User: One arginine stands out on this target's surface: it sits at the end of a helix, with two more arginines close by in sequence. What is the target, and what is the starting binder?

Expert: The target is a response regulator receiver domain protein from an unclassified Bacteriovorax. The binder is a 94-residue minibinder.

Target sequence: MSVDIVFIDDEEDILNLVRLRFRKLSKVEGVNIHLFSNSPDFEDYIKTTNAEIVSVITDINMPNNKVLKTLEGERSRFRFSLTYLCSAYDQSDYQEMISAHSIIHFFKKPLNIESIRDKILGDLAERGVKI

Starting binder sequence: SAGVAALTPEERRMYRALAAGADRAVAELAREGKLPNATAEERTDDLIESFVAERGIALRDVSDRLLAVVFRYFRERLEEARRRHGISPEEARR

The two are predicted to dock like this:
Amino acid sequence: MSVDIVFIDDEEDILNLVRLRFRKLSKVEGVNIHLFSNSPDFEDYIKTTNAEIVSVITDINMPNNKVLKTLEGERSRFRFSLTYLCSAYDQSDYQEMISAHSIIHFFKKPLNIESIRDKILGDLAERGVKI
Amino acid sequence: SAGVAALTPEERRMYRALAAGADRAVAELAREGKLPNATAEERTDDLIESFVAERGIALRDVSDRLLAVVFRYFRERLEEARRRHGISPEEARR
């Protein structure tokens, strides 16, 4: 069983914090942490990954952002996929996007990376995936 | 989000210790000839994890604000060391 946890955010500070706080988790067999600062690199990754399960945590406000659209085209390859949004703006600004892409949770910036990690792990555990 | 000025007194003490550790780590990389190949992010991860382990501090109790400042500090010191040793950006690959 393989699980990919994927963060997309163009803020370097956020990616550095995610890498550090997820470091122990990244050493668990079958668990991979992927960090992208842009949509094109994520798009290349998601089309080729062999993961069984994918949790995708994405910022919305990036140039040429095709993260959600591309993920929708790939979902059937996975046993299941979970999608989370991060934004500095209110969740109410994204109601249509949240519904259209089956977003299971919204994290308002400033982020608490430890809380995000706990939520991701809890949601996986609820679906029978304990890591 | 703000720099060092936004840190609490306790955070500033930890920052000074971590910054000193970063300075030592960069100097060691220079002595060992490892400046071109060092990854600032991974070395900063190592520095922070060693710091909290040595002091019995839980990493969850260290603020994101402090950690972000430490990452920026390490990157800047590594870049400065590379410039002093004549290492071009192309030579210093990530």
């Amino acid at each position: 069983m393989s699980v990919d946890i994927v963060f997309i955010d163009d803020e370097e500070d956020i990616l550095n914090l995610v890498r550090l706080r997820f470091r122990k988790l990244s050493k668990v067999e079958g668990v991979n942490i992927h960090l992208f600062s842009n949509s094109p690199d994520f798009e290349d990754y998601i089309k080729t990954t062999n993961a069984e399960i994918v949790s995708v945590i994405t910022d919305i406000n990036m140039p040429n952002n095709k993260v959600l659209k591309t993920l929708e085209g790939e979902r059937s390859r996975f046993r299941f996929s979970l999608t989370y949004l991060c934004s500095a703006y209110d969740q109410s600004d994204y109601q249509e996007m949240i519904s259209a892409h089956s977003i299971i949770h919204f994290f308002k910036k400033p982020l608490n990376i430890e809380s995000i990690r706990d939520k991701i792990l809890g949601d996986l555990a609820e679906r029978g995936v304990k890591i | 989000s703000a720099g060092v000025a936004a840190l609490t007194p306790e955070e500033r003490r930890m920052y000074r210790a971590l910054a000193a550790g970063a300075d030592r780590a960069v100097a060691e990389l220079a002595r060992e000839g490892k400046l071109p190949n060092a990854t600032a992010e991974e070395r900063t991860d190592d520095l922070i994890e060693s710091f909290v382990a040595e002091r019995g501090i839980a990493l969850r109790d260290v603020s994101d604000r402090l950690l972000a400042v430490v990452f920026r500090y390490f990157r800047e010191r590594l870049e400065e060391a590379r410039r002093r040793h004549g290492i071009s950006p192309e030579e210093a690959r990530r």

The arginine is the target's R23, and its neighbours are R19 and R21. Between and beside them lie the greasy L17 and L20, with the acidic E12 and D13 nearby. The binder meets this site with helix 3, helix 4 and the loop between them. Every structure and every binding outcome discussed here is computed, not measured in a laboratory. Each mutant is built on the best design so far, called the parent, and replaces it only by scoring above it.

User: Start with E41R + V69P + F71L. In the binder, E41 on helix 3 lies against the target's R19, bonds to it through its backbone, and sits near E12, a like charge. On helix 4, F71 covers N16 and L20, while V69 has no steady contact. What happens?

Expert: The mutant scores level with the parent. R41 still lies against R19, and L71 touches N16 and L17. The new arginine faces a target arginine, which should not help, but it also removes the like charge near E12. These effects may offset each other, though three mutations together can't be separated.

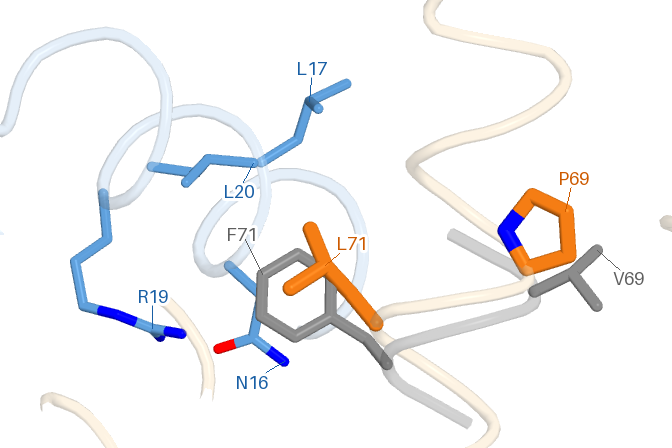
E41R + V69P + F71L: the F71L and V69P side chains, old in gray and new in orange, near target residues N16, L17, R19 and L20 in blue. Only one of the repeated predictions is pictured each time, with dashes for its possible hydrogen bonds; some don't hold up in repeat predictions, and the text doesn't count them.

User: Now E41D + D64N + R65A, on the same parent. D64, at the start of helix 4, touches the target's L17 and forms a salt bridge with R21. R65 has no steady contact. Does shortening one acid and neutralizing another matter?

Expert: This mutant is a better predicted binder, and it becomes the parent. D41 now forms a salt bridge with the target's R19, where E41 only lay against it. N64 keeps L17 and swaps its salt bridge for a hydrogen bond to R21. The new charge pairing at R19 may contribute, but nothing here isolates any one of the three mutations.

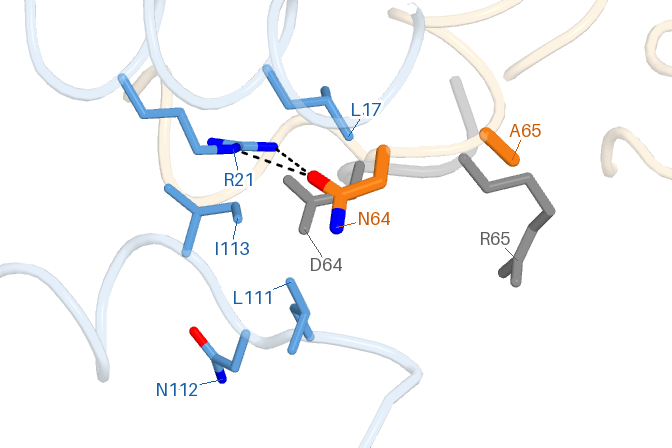
E41D + D64N + R65A: the D64N and R65A side chains near target residues L17, R21, L111, N112 and I113.

User: Take R75F next. R75 is further along helix 4 and forms a salt bridge with the target's E12. Can an aromatic ring stand in for that charge?

Expert: There is no real change in predicted binding. F75 makes no steady contact with the target, so the salt bridge is lost without visible cost. The likely inference is that this charge pair adds little in the model.

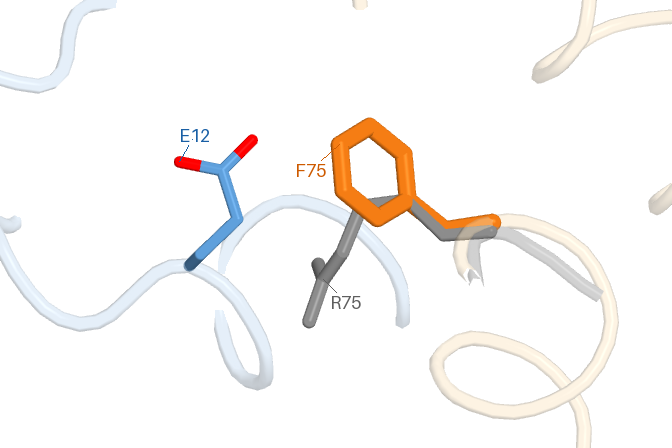
R75F beside target residue E12.

User: What about D45W? On helix 3, D45 forms a salt bridge with the target's R19 and also touches L20 and R23.

Expert: The mutant is predicted to bind far more weakly. The model no longer places the binder with confidence, so there are no new contacts to read. Tryptophan is much bulkier than aspartate and has no negative charge to offer R19; either difference could be responsible.

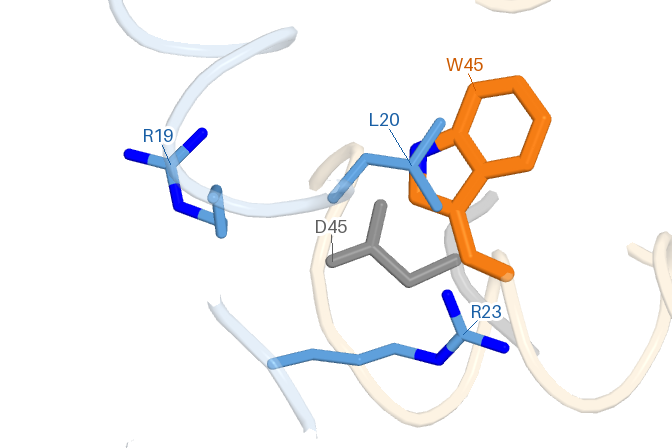
D45W near target residues R19, L20 and R23.

User: Then a subtle one, L67I. L67 on helix 4 rests on the target's L17 and L20. Isoleucine is just as greasy and the same size, so is it equivalent?

Expert: Not according to the model: the mutant is a poorer predicted binder, by a clear margin. I67 still touches both leucines, but its neighbour F71 loses L17 and L20 and touches R19 instead. Perhaps the different branching of the side chain disturbs how the two residues fit together.

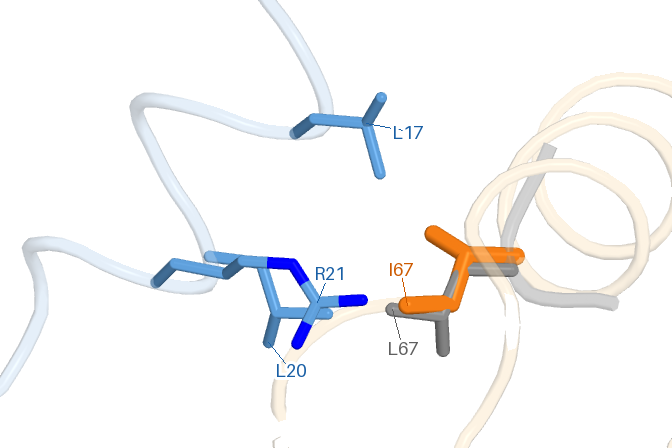
L67I near target residues L17, L20 and R21.

User: Try R60L + L67K + A68L. R60, in the loop before helix 4, touches the target's E114 but is also near R117, a like charge. L67 covers L17 and L20, and the small A68 only grazes D13.

Expert: This one scores far below the parent, and the binder loses its confident placement. Putting a charged lysine where a leucine meets two leucines is a plausible cause, but the larger side chain at 68 or the loss of R60 could also contribute.

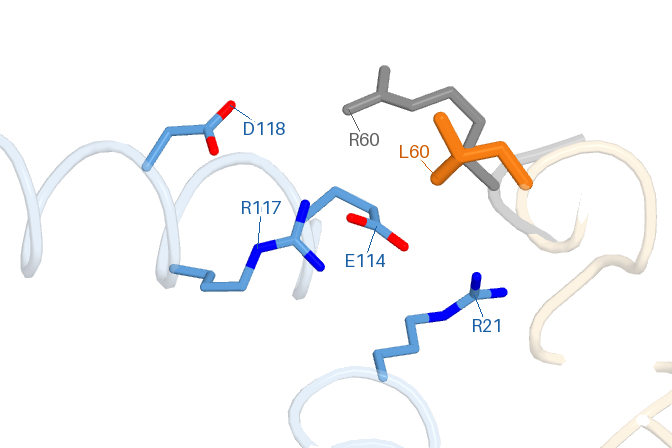
R60L + L67K + A68L: the R60L side chain, laid onto the parent's pose, near target residues R21, E114, R117 and D118.

User: And L59M + S63D + R72L? In the loop, L59 touches the target's L20 and bonds to R21 through its backbone, and S63 just reaches R21. On helix 4, R72 forms a salt bridge with D13.

Expert: Predicted binding drops sharply, again with no dependable placement. R72L removes a charge that pairs with D13, which may hurt, but the three mutations can't be told apart.

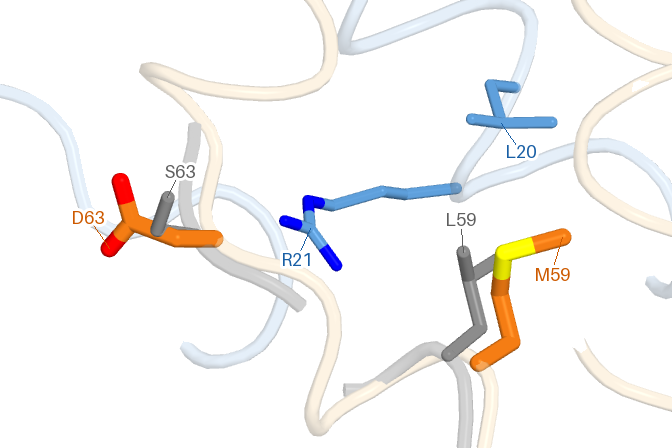
L59M + S63D + R72L: the L59M and S63D side chains, laid onto the parent's pose, near target residues L20 and R21.

User: Consider V62I + N64L + F71L. V62 in the loop bonds to the target's R21 through its backbone. N64 touches L17 and hydrogen-bonds to R21, and F71 covers N16, L17 and L20.

Expert: The mutant and the parent come out about equal. I62 keeps the backbone bond. L64 gives up its hydrogen bond but touches D13, I14 and L17, while L71 keeps only N16. R72 also loses its salt bridge with D13. Added greasy contact at 64 may make up for what is lost elsewhere.

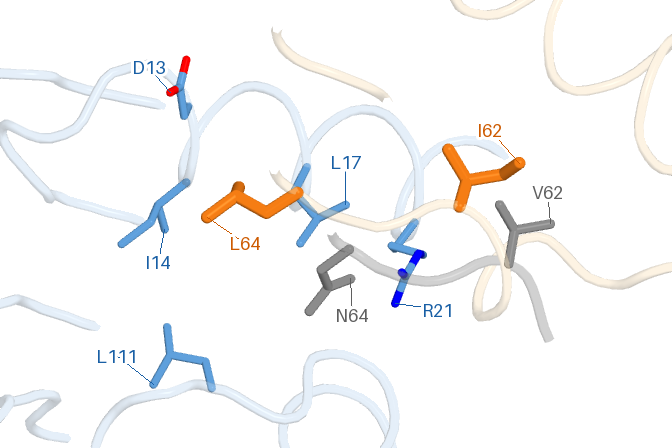
V62I + N64L + F71L: the N64L and V62I side chains near target residues D13, I14, L17, R21 and L111.

User: Back to position 75, with R75L. The parent still has R75 paired with the target's E12. Should leucine behave as phenylalanine did?

Expert: It doesn't. This mutant is a far poorer predicted binder, with no confident placement. Losing the salt bridge can't be the whole explanation, because R75F loses it too and holds level. The contacts don't show why the two differ.

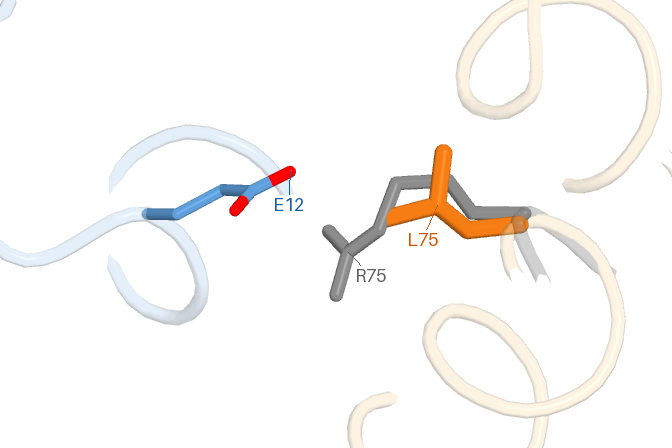
R75L, laid onto the parent's pose, beside target residue E12.

User: Now T39S, in the loop before helix 3. T39 has no steady contact with the target.

Expert: The mutant scores above the parent and takes its place. S39 doesn't touch the target either, so the contacts leave the gain unexplained.

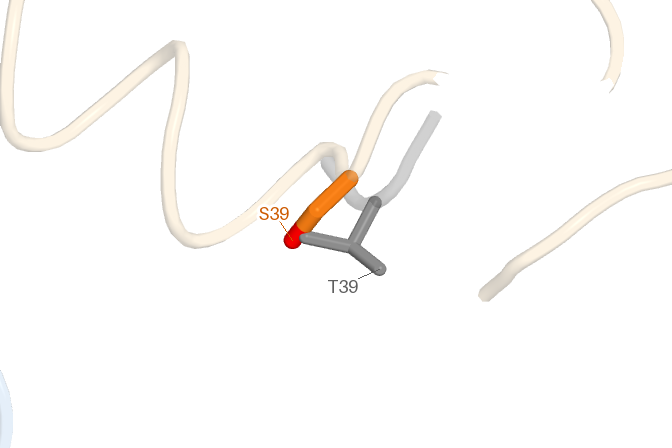
T39S, with no target residue close enough to be drawn.

User: On this new parent, D46S. D46 on helix 3 forms a salt bridge with the target's R23.

Expert: It is predicted to bind much more weakly. S46 only just reaches R23. Elsewhere, N64 loses a hydrogen bond to the backbone of the target's L111, and A68 loses D13. Serine is polar but uncharged, so losing the charge opposite R23 is the likely problem.

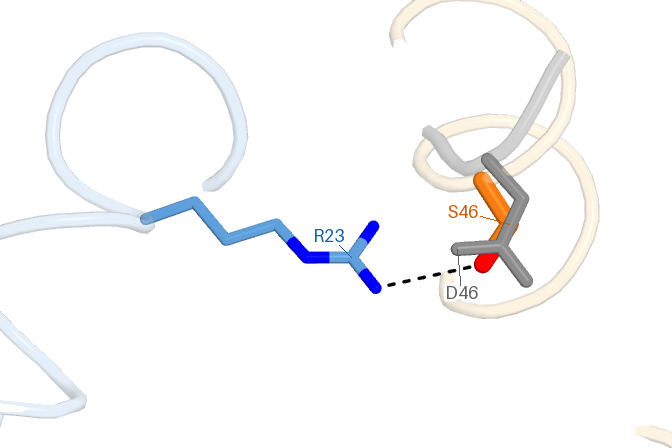
D46S beside target residue R23.

User: Next, R75F + E79R + E91Q. In this parent R75 only brushes the target's E12. E79, further along helix 4, and E91, near the binder's end, have no steady contact.

Expert: Predicted binding stays about where it was. F75 now rests on the target's N16, while R79 and Q91 touch nothing steadily. That fits the earlier R75F result: the model tolerates phenylalanine here.

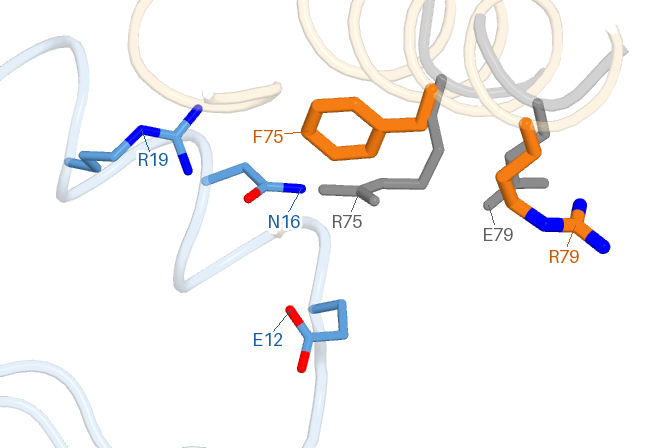
R75F + E79R + E91Q: the R75F and E79R side chains near target residues E12, N16 and R19.

User: What does M14H do? M14 is on helix 2, with no steady contact with the target.

Expert: Very little; the mutant ranks alongside the parent. H14 makes no steady contact either. R60 gains a salt bridge with the target's E114 and A68 loses D13, with no net effect on the prediction.

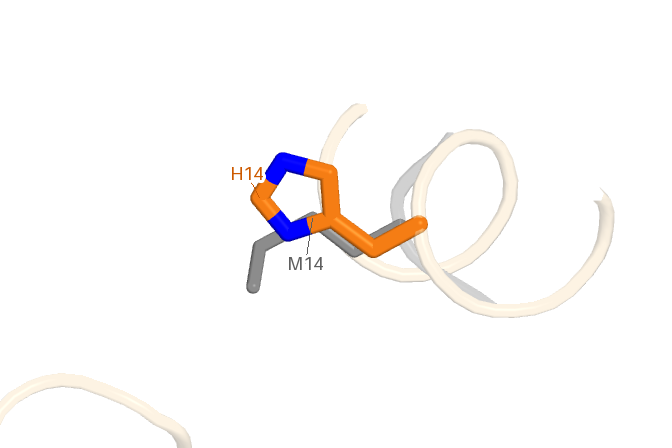
M14H, with no target residue close enough to be drawn.

User: And E91Q alone, which removes a charge that has no steady partner on the target?

Expert: It is an even match with the parent. Q91 is just as free of the target, so a neutral result is unsurprising.

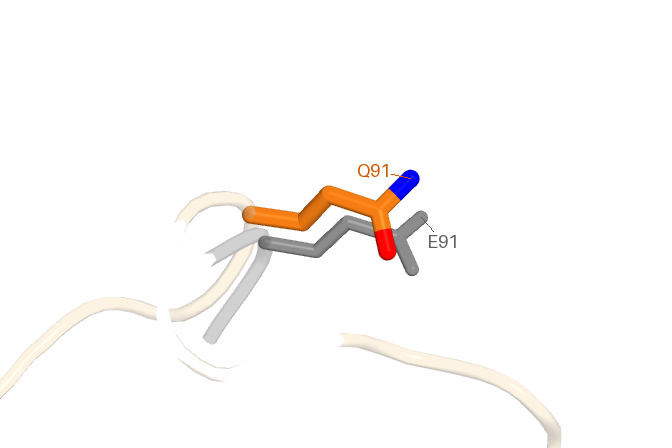
E91Q, with no target residue close enough to be drawn.

User: S63T adds one methyl group in the loop, where S63 barely reaches the target's R21. Is there room?

Expert: Apparently so, as the prediction is essentially unchanged. T63 makes the same marginal contact. N64 loses its bond to the L111 backbone and A68 loses D13, so those two contacts seem dispensable here.

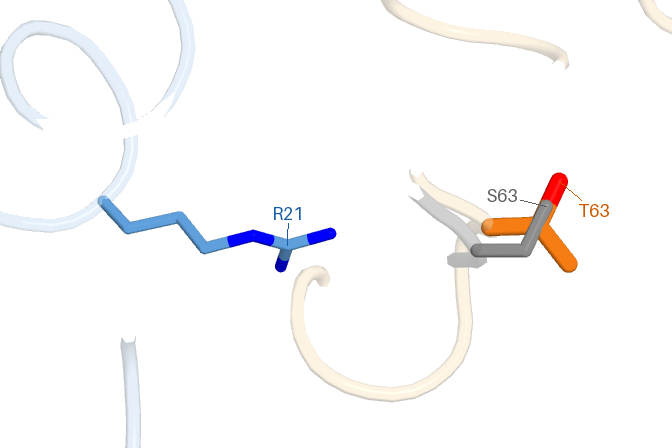
S63T beside target residue R21.

User: Finally for helix 3, E49Q. E49 lies against the target's R23 and forms a salt bridge with it. Glutamine has nearly the same size and stays polar.

Expert: The mutant scores far below the parent, and the binder's placement is no longer confident. Since size barely changes, the lost negative charge is the likely reason.

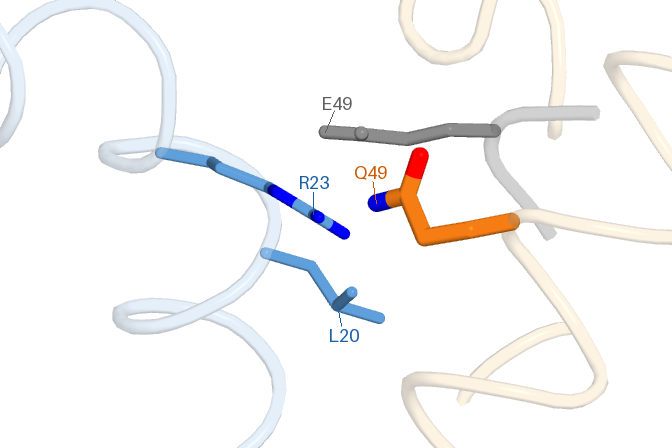
E49Q near target residues L20 and R23.

User: Which design is the best overall, then?

Expert: The T39S mutant, which also carries E41D, D64N and R65A. It is a better predicted binder than the starting design.

Final binder sequence: SAGVAALTPEERRMYRALAAGADRAVAELAREGKLPNASADERTDDLIESFVAERGIALRDVSNALLAVVFRYFRERLEEARRRHGISPEEARR

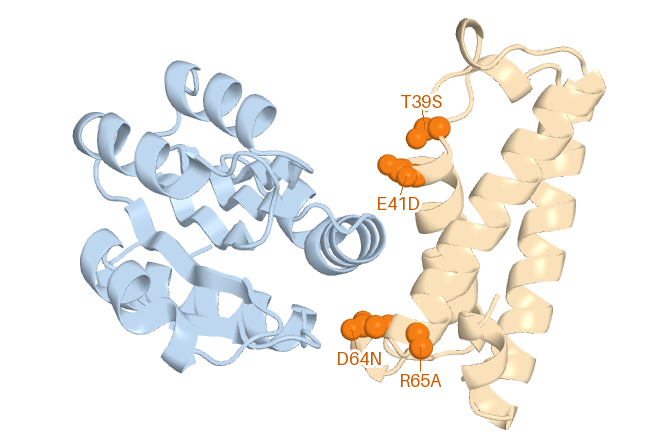
The whole final complex, with the target in pale blue, the binder in pale orange, and the side chains that differ from the start as orange spheres.

User: So what does this target want from a binder?

Expert: The predictions favor negative charge on helix 3, facing the target's arginines. D46 and E49 pair with R23, and neutral replacements at either cost a great deal. D45 pairs with R19, and tryptophan fails there. Aspartate at 41 also pairs with R19, but its benefit is only seen alongside D64N and R65A.

Helix 4 needs a greasy face against L17 and L20. Leucine is favored at 67: isoleucine is worse, and lysine appears only in a triple mutant that fails. At 71, leucine replaces phenylalanine without a net loss, though only in company. At 64, asparagine and leucine both appear in mutants that hold up.

Position 75 accepts arginine or phenylalanine but not leucine, for no clear reason. R72 pairs with D13, yet its importance is unsettled. I48 and L59 also touch L20; I48 is untested, and L59 is changed only in a failing triple.

What to avoid, then, is removing the acids that face R19 and R23, or disturbing the leucine at 67. Positions without target contact are mostly neutral, but T39S shows that they can still matter to the prediction.